User: The target is a DUF3305 domain-containing protein from Oceanospirillaceae.

Target sequence: MKPSVRYPTLDTWPLWVRLEKHEKLSRGWPCITWSVAEVYAKDPQRSDAHMIWLQLFRDERIAYRFNLSAETPKLFVVCEEVSSDLSLPRKLTCAQDVAADYMDANQPVLSIPLPEAIHAWLEAFMAEHGEVEDPKANKRRLRTASSSEGASS

Starting minibinder: MSEDFSEEEIEEIFEKGIEMLKEEIEKLKGKLKAAVSFLSKLVKFLKENGGDEELKEAFARAAKAAKTPLQLGLNFLSEHNSNELFNAQ

Co-folded model of the target and the binder:
């Protein structure tokens, strides 16, 4: 049964991810690495492209703002090494701290520059739900303004 | 009753206020930059490919389901093979 086209909602977007394998020999042994070959907004109808839902969560808004404020915002691709010669994409996130948690659990995390359409979508999500300042960040800003703790002397 | 500001207080409020307004302008520009860039490229793409009936049918479906112009653009990416728009820097 052929699925109907599904559109992005305010907080979900079906995307397709294709990884690319790179093989070389290191000290006589196969050395396999992976990179993101392409991310698609429409089903590319390729056996090597996998559909992954990109989901947004209100409690990740601070992390989204952090990512969007970076010099090069990123889309992170969390992968699973299914075998020694096969890696599959499993999760997408725009939150660097979420990506870091997966890296700490020894899951490979790849990235690409954040597509402008996803950037715009993310901004719309945050506009709808409001910007939320990290209470710790607000507290630090207030202390810095009153005490100049950032100025070592 | 006693809500007078000193000249120094007035000047400080004025200068800080100007900087706050400048910061808000840049914040608003930053929040809209990606949408403006994406939608501008989308409009150019649609004009260049306006002879494609499949494209126009895809656009009509995307538009029918959309509540905002941005949503229309995002829906269109799901309907039509336009990966160059999606992956544009």
């Amino acid at each position: 049964m052929k699925p109907s086209v599904r559109y992005p909602t305010l907080d979900t977007w079906p995307l397709w991810v294709r990884l690319e394998k790179h093989e070389k020999l290191s000290r006589g042994w196969p050395c396999i690495t992976w990179s993101v070959a392409e991310v698609y907004a429409k089903d590319p109808q390729r056996s090597d492209a996998h559909m992954i839902w990109l989901q947004l969560f209100r409690d990740e808004r601070i992390a989204y703002r952090f990512n969007l404020s970076a010099e090069t915002p990123k889309l992170f691709v969390v992968c699973e090494e299914v075998s020694s010669d096969l890696s599959l994409p499993r999760k997408l996130t725009c939150a660097q701290d979420v990506a870091a948690d997966y890296m700490d659990a020894n899951q490979p995390v790849l990235s690409i520059p954040l597509p402008e359409a996803i950037h715009a979508w993310l901004e719309a999500f945050m506009a709808e739900h409001g910007e939320v300042e990290d209470p710790k960040a607000n507290k630090r800003r207030l202390r810095t303004a009153s005490s100049s703790e950032g100025a070592s002397s | 009753m006693s809500e007078d500001f000193s000249e120094e207080e007035i000047e400080e409020i004025f200068e800080k206020g100007i900087e706050m307004l400048k910061e808000e302008i840049e914040k608003l520009k930053g929040k809209l930059k990606a949408a403006v860039s994406f939608l501008s490229k989308l409009v150019k793409f649609l004009k260049e490919n306006g002879g494609d009936e499949e494209l126009k049918e895809a656009f009509a479906r995307a538009a029918k389901a959309a509540k905002t112009p941005l949503q229309l653009g995002l829906n269109f990416l799901s309907e039509h093979n336009s990966n160059e728009l999606f992956n544009a820097q």

Advisor: Every structure here is computed, and each effect reflects how a prediction model rates the interface rather than any measurement.

User: What does the binder mutation A34T do as a first step?

Advisor: It comes out ahead in the prediction. In the binder's second helix, A34 rests against target H119 and A120, whereas T34 meets E116 and H119. Nearby, binder L32 replaces K31 against target E123, and K31 no longer sits close to the like-charged target R65. A slightly larger side chain and relief of that repulsion may both help. The A34T design becomes the parent.

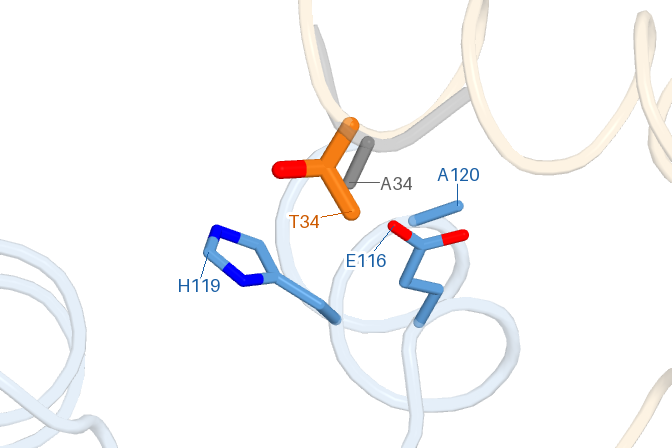
A34T beside target E116, H119 and A120, with the old side chain in gray, the new one in orange and target residues in blue. Dashes in these pictures mark polar contacts in a single prediction; the description keeps to bonds found in a majority of the models.

User: How does F86L fare?

Advisor: It underperforms in silico, so F86 stays. This ring in the binder's fifth helix lies among target W13, L15, V39, Y40, A41, P115 and I118. Leucine keeps most of these neighbors but loses W13 and L15, suggesting that it fills the hydrophobic pocket less fully. Binder K31 also returns to the vicinity of target R65, which could contribute.

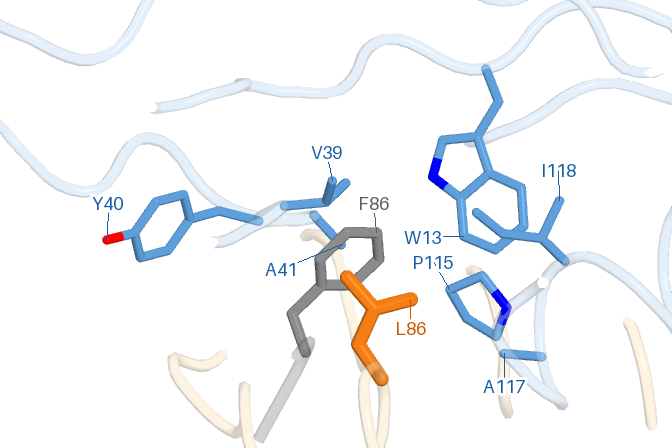
F86L among target W13, V39, Y40, A41, P115, A117 and I118.

User: What about L32M/A88G?

Advisor: The pair gives a predicted gain and is carried into the parent. In a binder loop, L32 touches target E123, and the longer, flexible methionine reaches A124 too. A88 has no consistent target contact, and G88 only grazes E116. Binder T34 gains hydrogen bonds to target H119 and E123 and contact with A120, while binder L70, L77 and F86 loosen from A120, W13 and Y40, respectively. A closer fit along the target helix may explain the gain, but neither mutation can be credited alone.

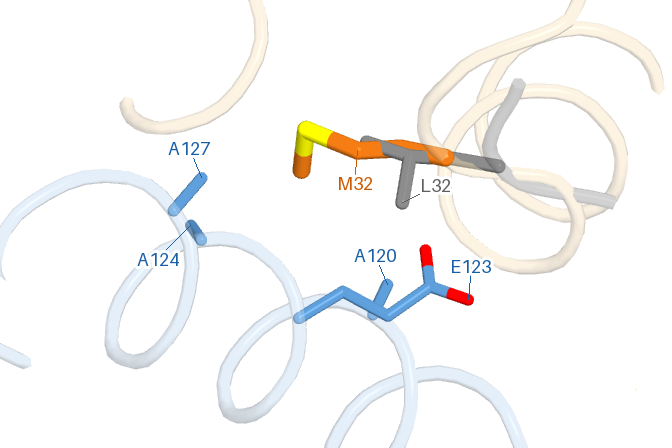
L32M with target A120, E123, A124 and A127.

User: Does L70V change anything?

Advisor: The prediction is essentially unchanged, and the parent stands. L70, in the binder's fourth helix, only skims target A120 and A124, and valine skims just A124. Shortening such a peripheral side chain probably removes little.

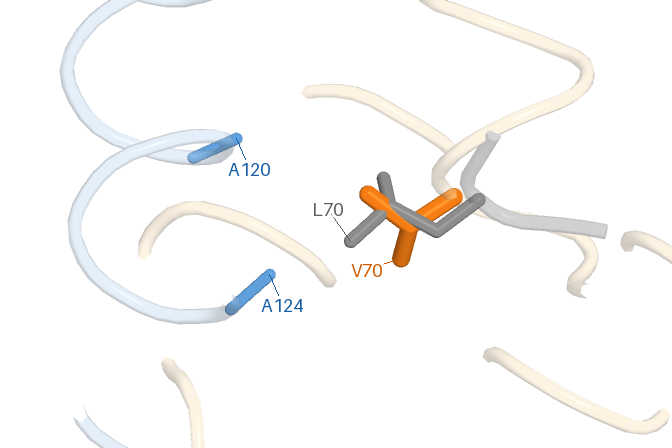
L70V near target A120 and A124.

User: And F38Y?

Advisor: It ranks level with the parent and is not kept. In the binder's second helix, F38 covers target E116, A117 and A120. Tyrosine retains the first two, while binder L77 gains contact with target W13 and binder S78 bonds to the backbone of target R6. The shared aromatic ring seems sufficient, with no evident benefit from the hydroxyl.

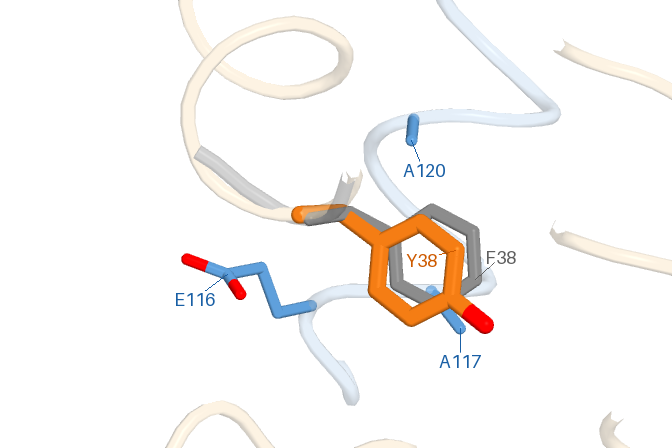
F38Y against target E116, A117 and A120.

User: What happens with T34K/L77I?

Advisor: There is no clear predicted gain or loss, so neither is adopted. K34 gives up threonine's side-chain hydrogen bonds and its contacts with target E116 and A120, but lies against H119 and E123 and keeps the backbone bond to E123. Binder K33 adds another backbone bond there. In the fourth helix, I77 settles against target W13, where L77 only brushes A41, K42 and A117, and binder S78 leaves target Y7. These changes may offset one another.

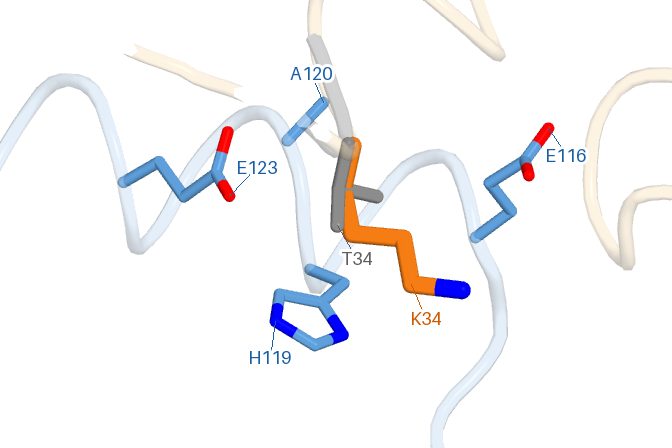
T34K beside target E116, H119, A120 and E123.

User: How does K33Q/A35E compare?

Advisor: It ranks worse and is dropped. At the start of the binder's second helix, K33 lightly touches target E123, while Q33 has no stable contact. A35 makes a backbone hydrogen bond to E123, but E35 merely grazes A120. Binder T34 also loses its backbone bond to E123, and binder M32 leaves target A124. Removing a positive charge and adding a negative one plausibly disfavors the acidic E123, although the mutations are not separated.

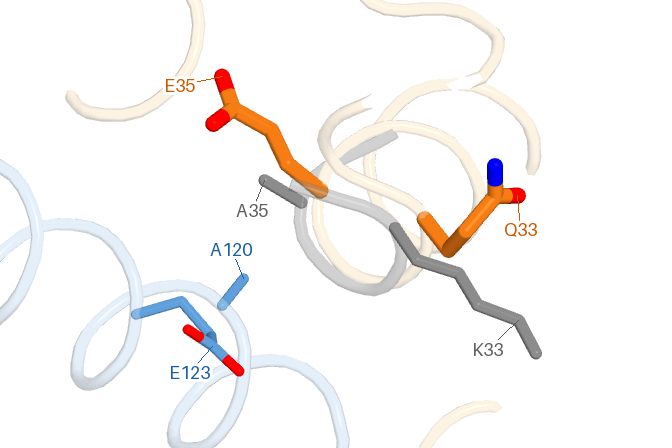
A35E and K33Q near target A120 and E123.

User: What is the effect of F38A/Q71Y?

Advisor: It falls far behind in the prediction and is rejected. In the parent, F38 covers target E116, A117 and A120, and Q71, in the fourth helix, hydrogen-bonds to the backbone of target P8. Alanine removes the ring, and tyrosine replaces a flexible amide with a bulky aromatic group. The model cannot place this binder reliably, so the new contacts are unknown, and either mutation or both could be responsible.

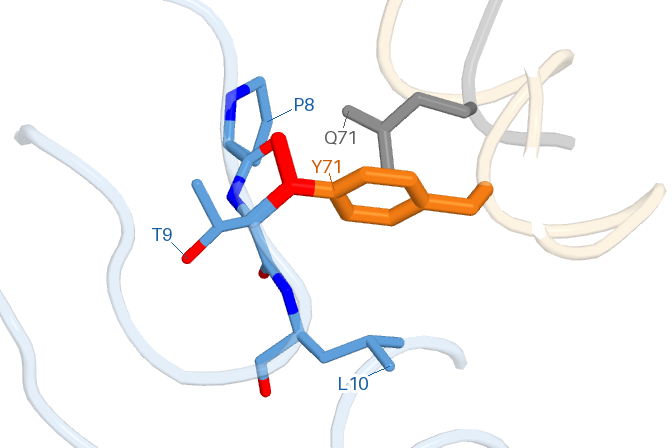
Q71Y near target P8, T9 and L10.

User: What if F86L comes with K33P, as K33P/F86L?

Advisor: This combination holds even in silico, leaving the parent in place. P33, like lysine, just brushes target E123. L86 again loses target W13 and L15, along with V39, A41 and packing against A117, but touches Y40, P115 and I118 and retains backbone bonds with E116 and A117. Binder T34, L77 and N83 add packing against target E123, W13 and E38, respectively, which may compensate. Both the parent and the accompanying mutation differ from the earlier F86L step, so leucine's cost appears to depend on context.

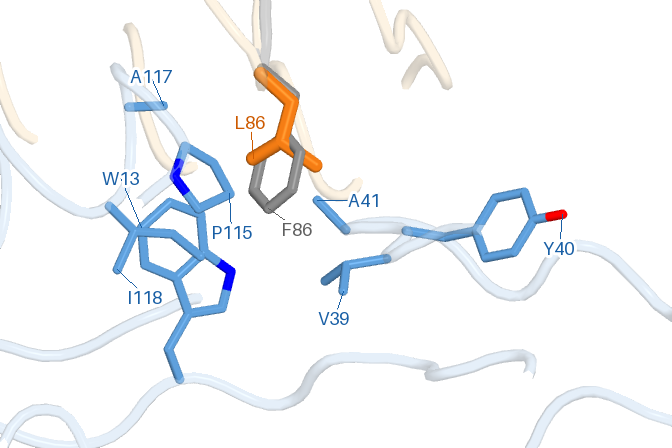
F86L surrounded by target W13, V39, Y40, A41, P115, A117 and I118.

User: What does K33R do?

Advisor: It ranks about the same and is not retained. Arginine preserves the positive charge and, like lysine, makes only glancing contact with target E123.

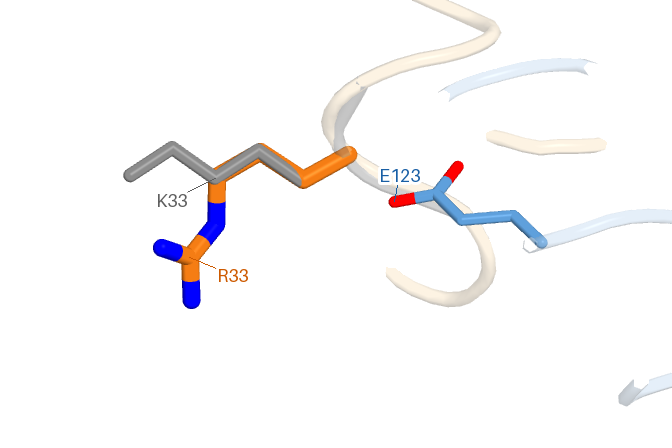
K33R next to target E123.

User: And K33Y?

Advisor: The predicted effect is again neutral, so K33 remains. Tyrosine has the same faint contact with target E123 despite being uncharged. This suggests that binder position 33 needs no positive charge, and points toward A35E in the earlier K33Q/A35E loss without proving it.

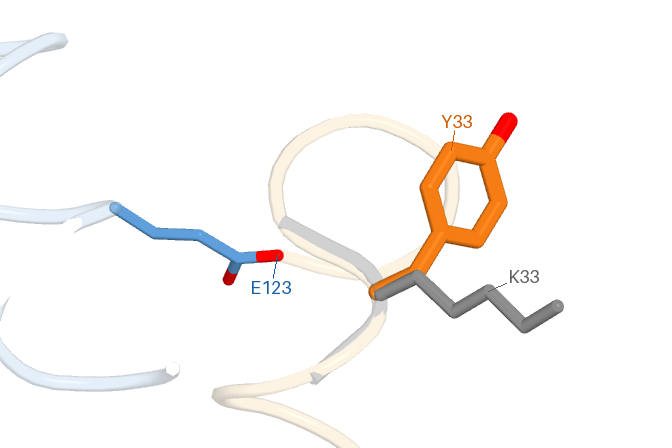
K33Y next to target E123.

User: How does M32R/N75F turn out?

Advisor: It neither outperforms nor underperforms in silico, and the parent stays. R32 keeps methionine's contact with target A124 but loses E123, despite their opposite charges. In the fourth helix, N75 rests on target Y7, and F75 extends to P8 as well. That added packing may be balanced by losses: binder T34 and R61 give up backbone hydrogen bonds with target E123 and Y7, and binder F38 leaves target A120.

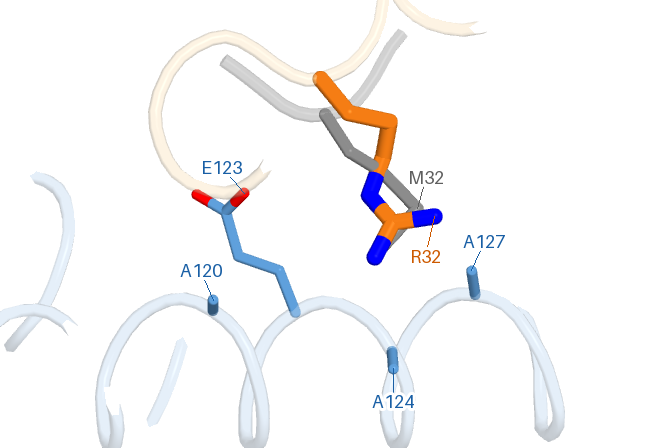
M32R with target A120, E123, A124 and A127.

User: What about A62L/H80L?

Advisor: The pair ties with the parent in the prediction and is set aside. In the third helix, leucine turns A62's slight touch on target Y7 into real packing, but binder R61 and A65 lose their hold on Y7. Loop residue 80 only skims target K42 as either histidine or leucine. New hydrogen bonds from binder S78 to target R6 and binder N81 to target K42 bring no net advantage, so contacts seem mostly to be exchanged.

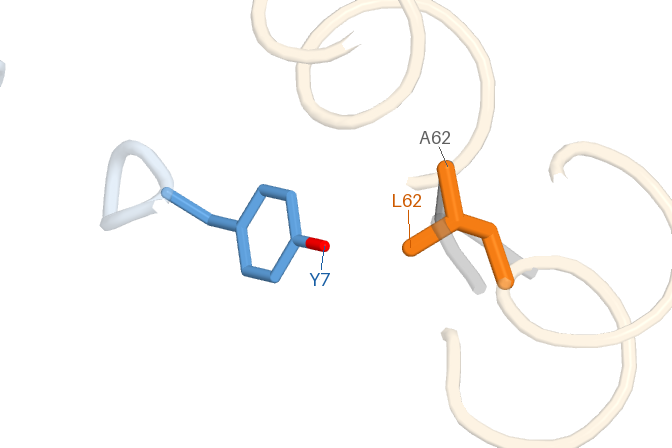
A62L beside target Y7.

User: How does A35R/L74A do?

Advisor: It is predicted to diminish binding and is discarded. L74, in the fourth helix, nestles against target W13, A117 and W121, whereas alanine touches P8 and W13 and loses the other two. R35 lies on target A120 and A124 but lacks A35's backbone bond to E123, and binder M32 loses both its target contacts. An underfilled hydrophobic patch and crowding near M32 are both plausible causes.

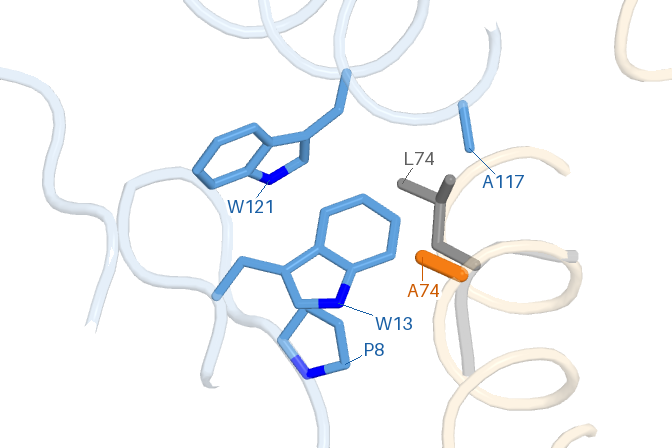
L74A among target P8, W13, A117 and W121.

User: What does S78V/N81D give?

Advisor: The ranking hardly moves, and neither mutation is kept. In the fourth helix, V78 leans on target Y7 just as serine does. Loop residue D81, like asparagine, only grazes target K42, so the new charge yields no evident salt bridge. Binder L70 gains contact with target A120, while binder E79 loses target V5.

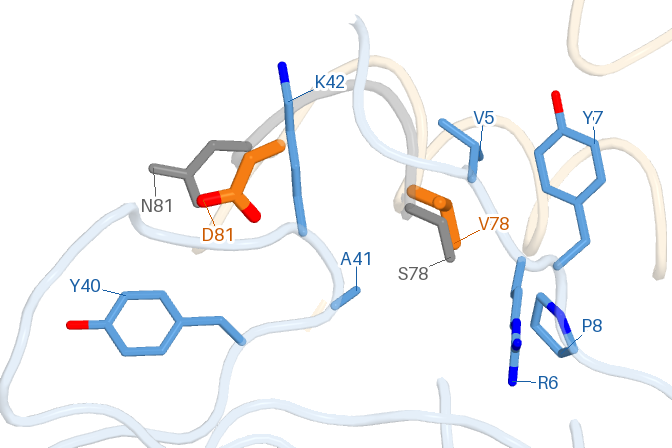
S78V and N81D near target V5, R6, Y7, P8, Y40, A41 and K42.

User: And S78V alone?

Advisor: It also matches the parent in silico and is not adopted. Contact with target Y7 persists, and binder E79 again loses target V5. Either small side chain appears to suit position 78, and N81D evidently adds little.

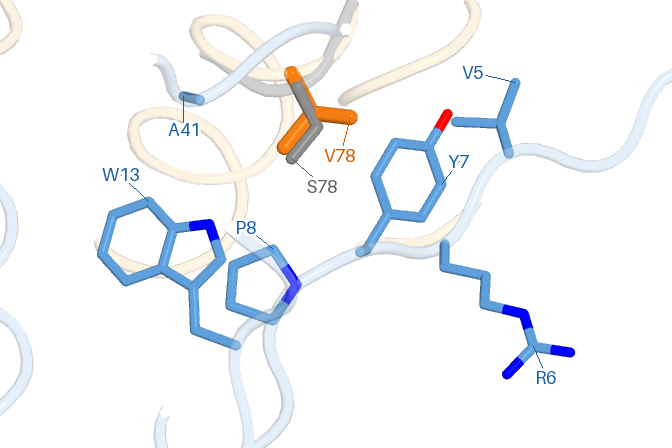
S78V with target V5, R6, Y7, P8, W13 and A41.

User: Which design is best overall?

Advisor: The L32M/A34T/A88G design ranks far better than the start and has a confidently predicted interface.

Final sequence: MSEDFSEEEIEEIFEKGIEMLKEEIEKLKGKMKTAVSFLSKLVKFLKENGGDEELKEAFARAAKAAKTPLQLGLNFLSEHNSNELFNGQ

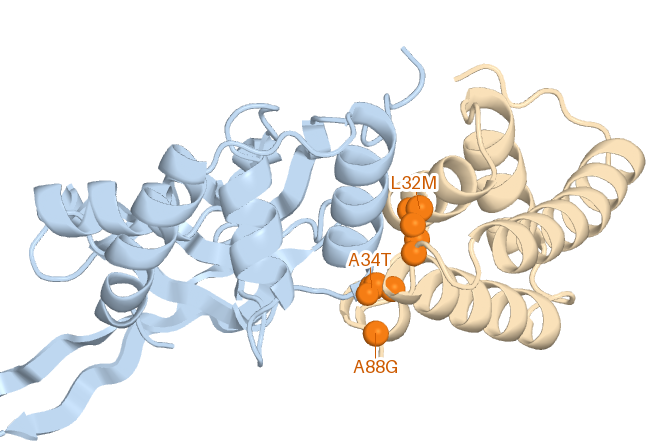
The final complex, with the target in pale blue, the binder in pale orange and side chains that differ from the start as orange spheres.

User: What does this target want from a binder?

Advisor: The predictions favor large hydrophobic side chains at three binder positions: F86 in the pocket around target W13, L15 and I118, L74 against W13, A117 and W121, and an aromatic ring at 38 over E116 and A117.

Along the target helix, they favor threonine over alanine at binder position 34, with M32 reaching E123 and A124 and a small A35 whose backbone bonds to E123. Binder S37 and K41 supply a hydrogen bond and a salt bridge to target E116. Binder Q71 bonds to the backbone of target P8, while binder R61, A65, N75, S78 and E79 surround target Y7. Binder positions 33, 70 and 78 tolerate some variation without predicted benefit.

The mutations to avoid are F38A/Q71Y above all, then the pairs that shrink L74 or put a long, charged residue at 35, though their individual costs remain unresolved. Leucine at 86 offers no predicted advantage and can cause a loss.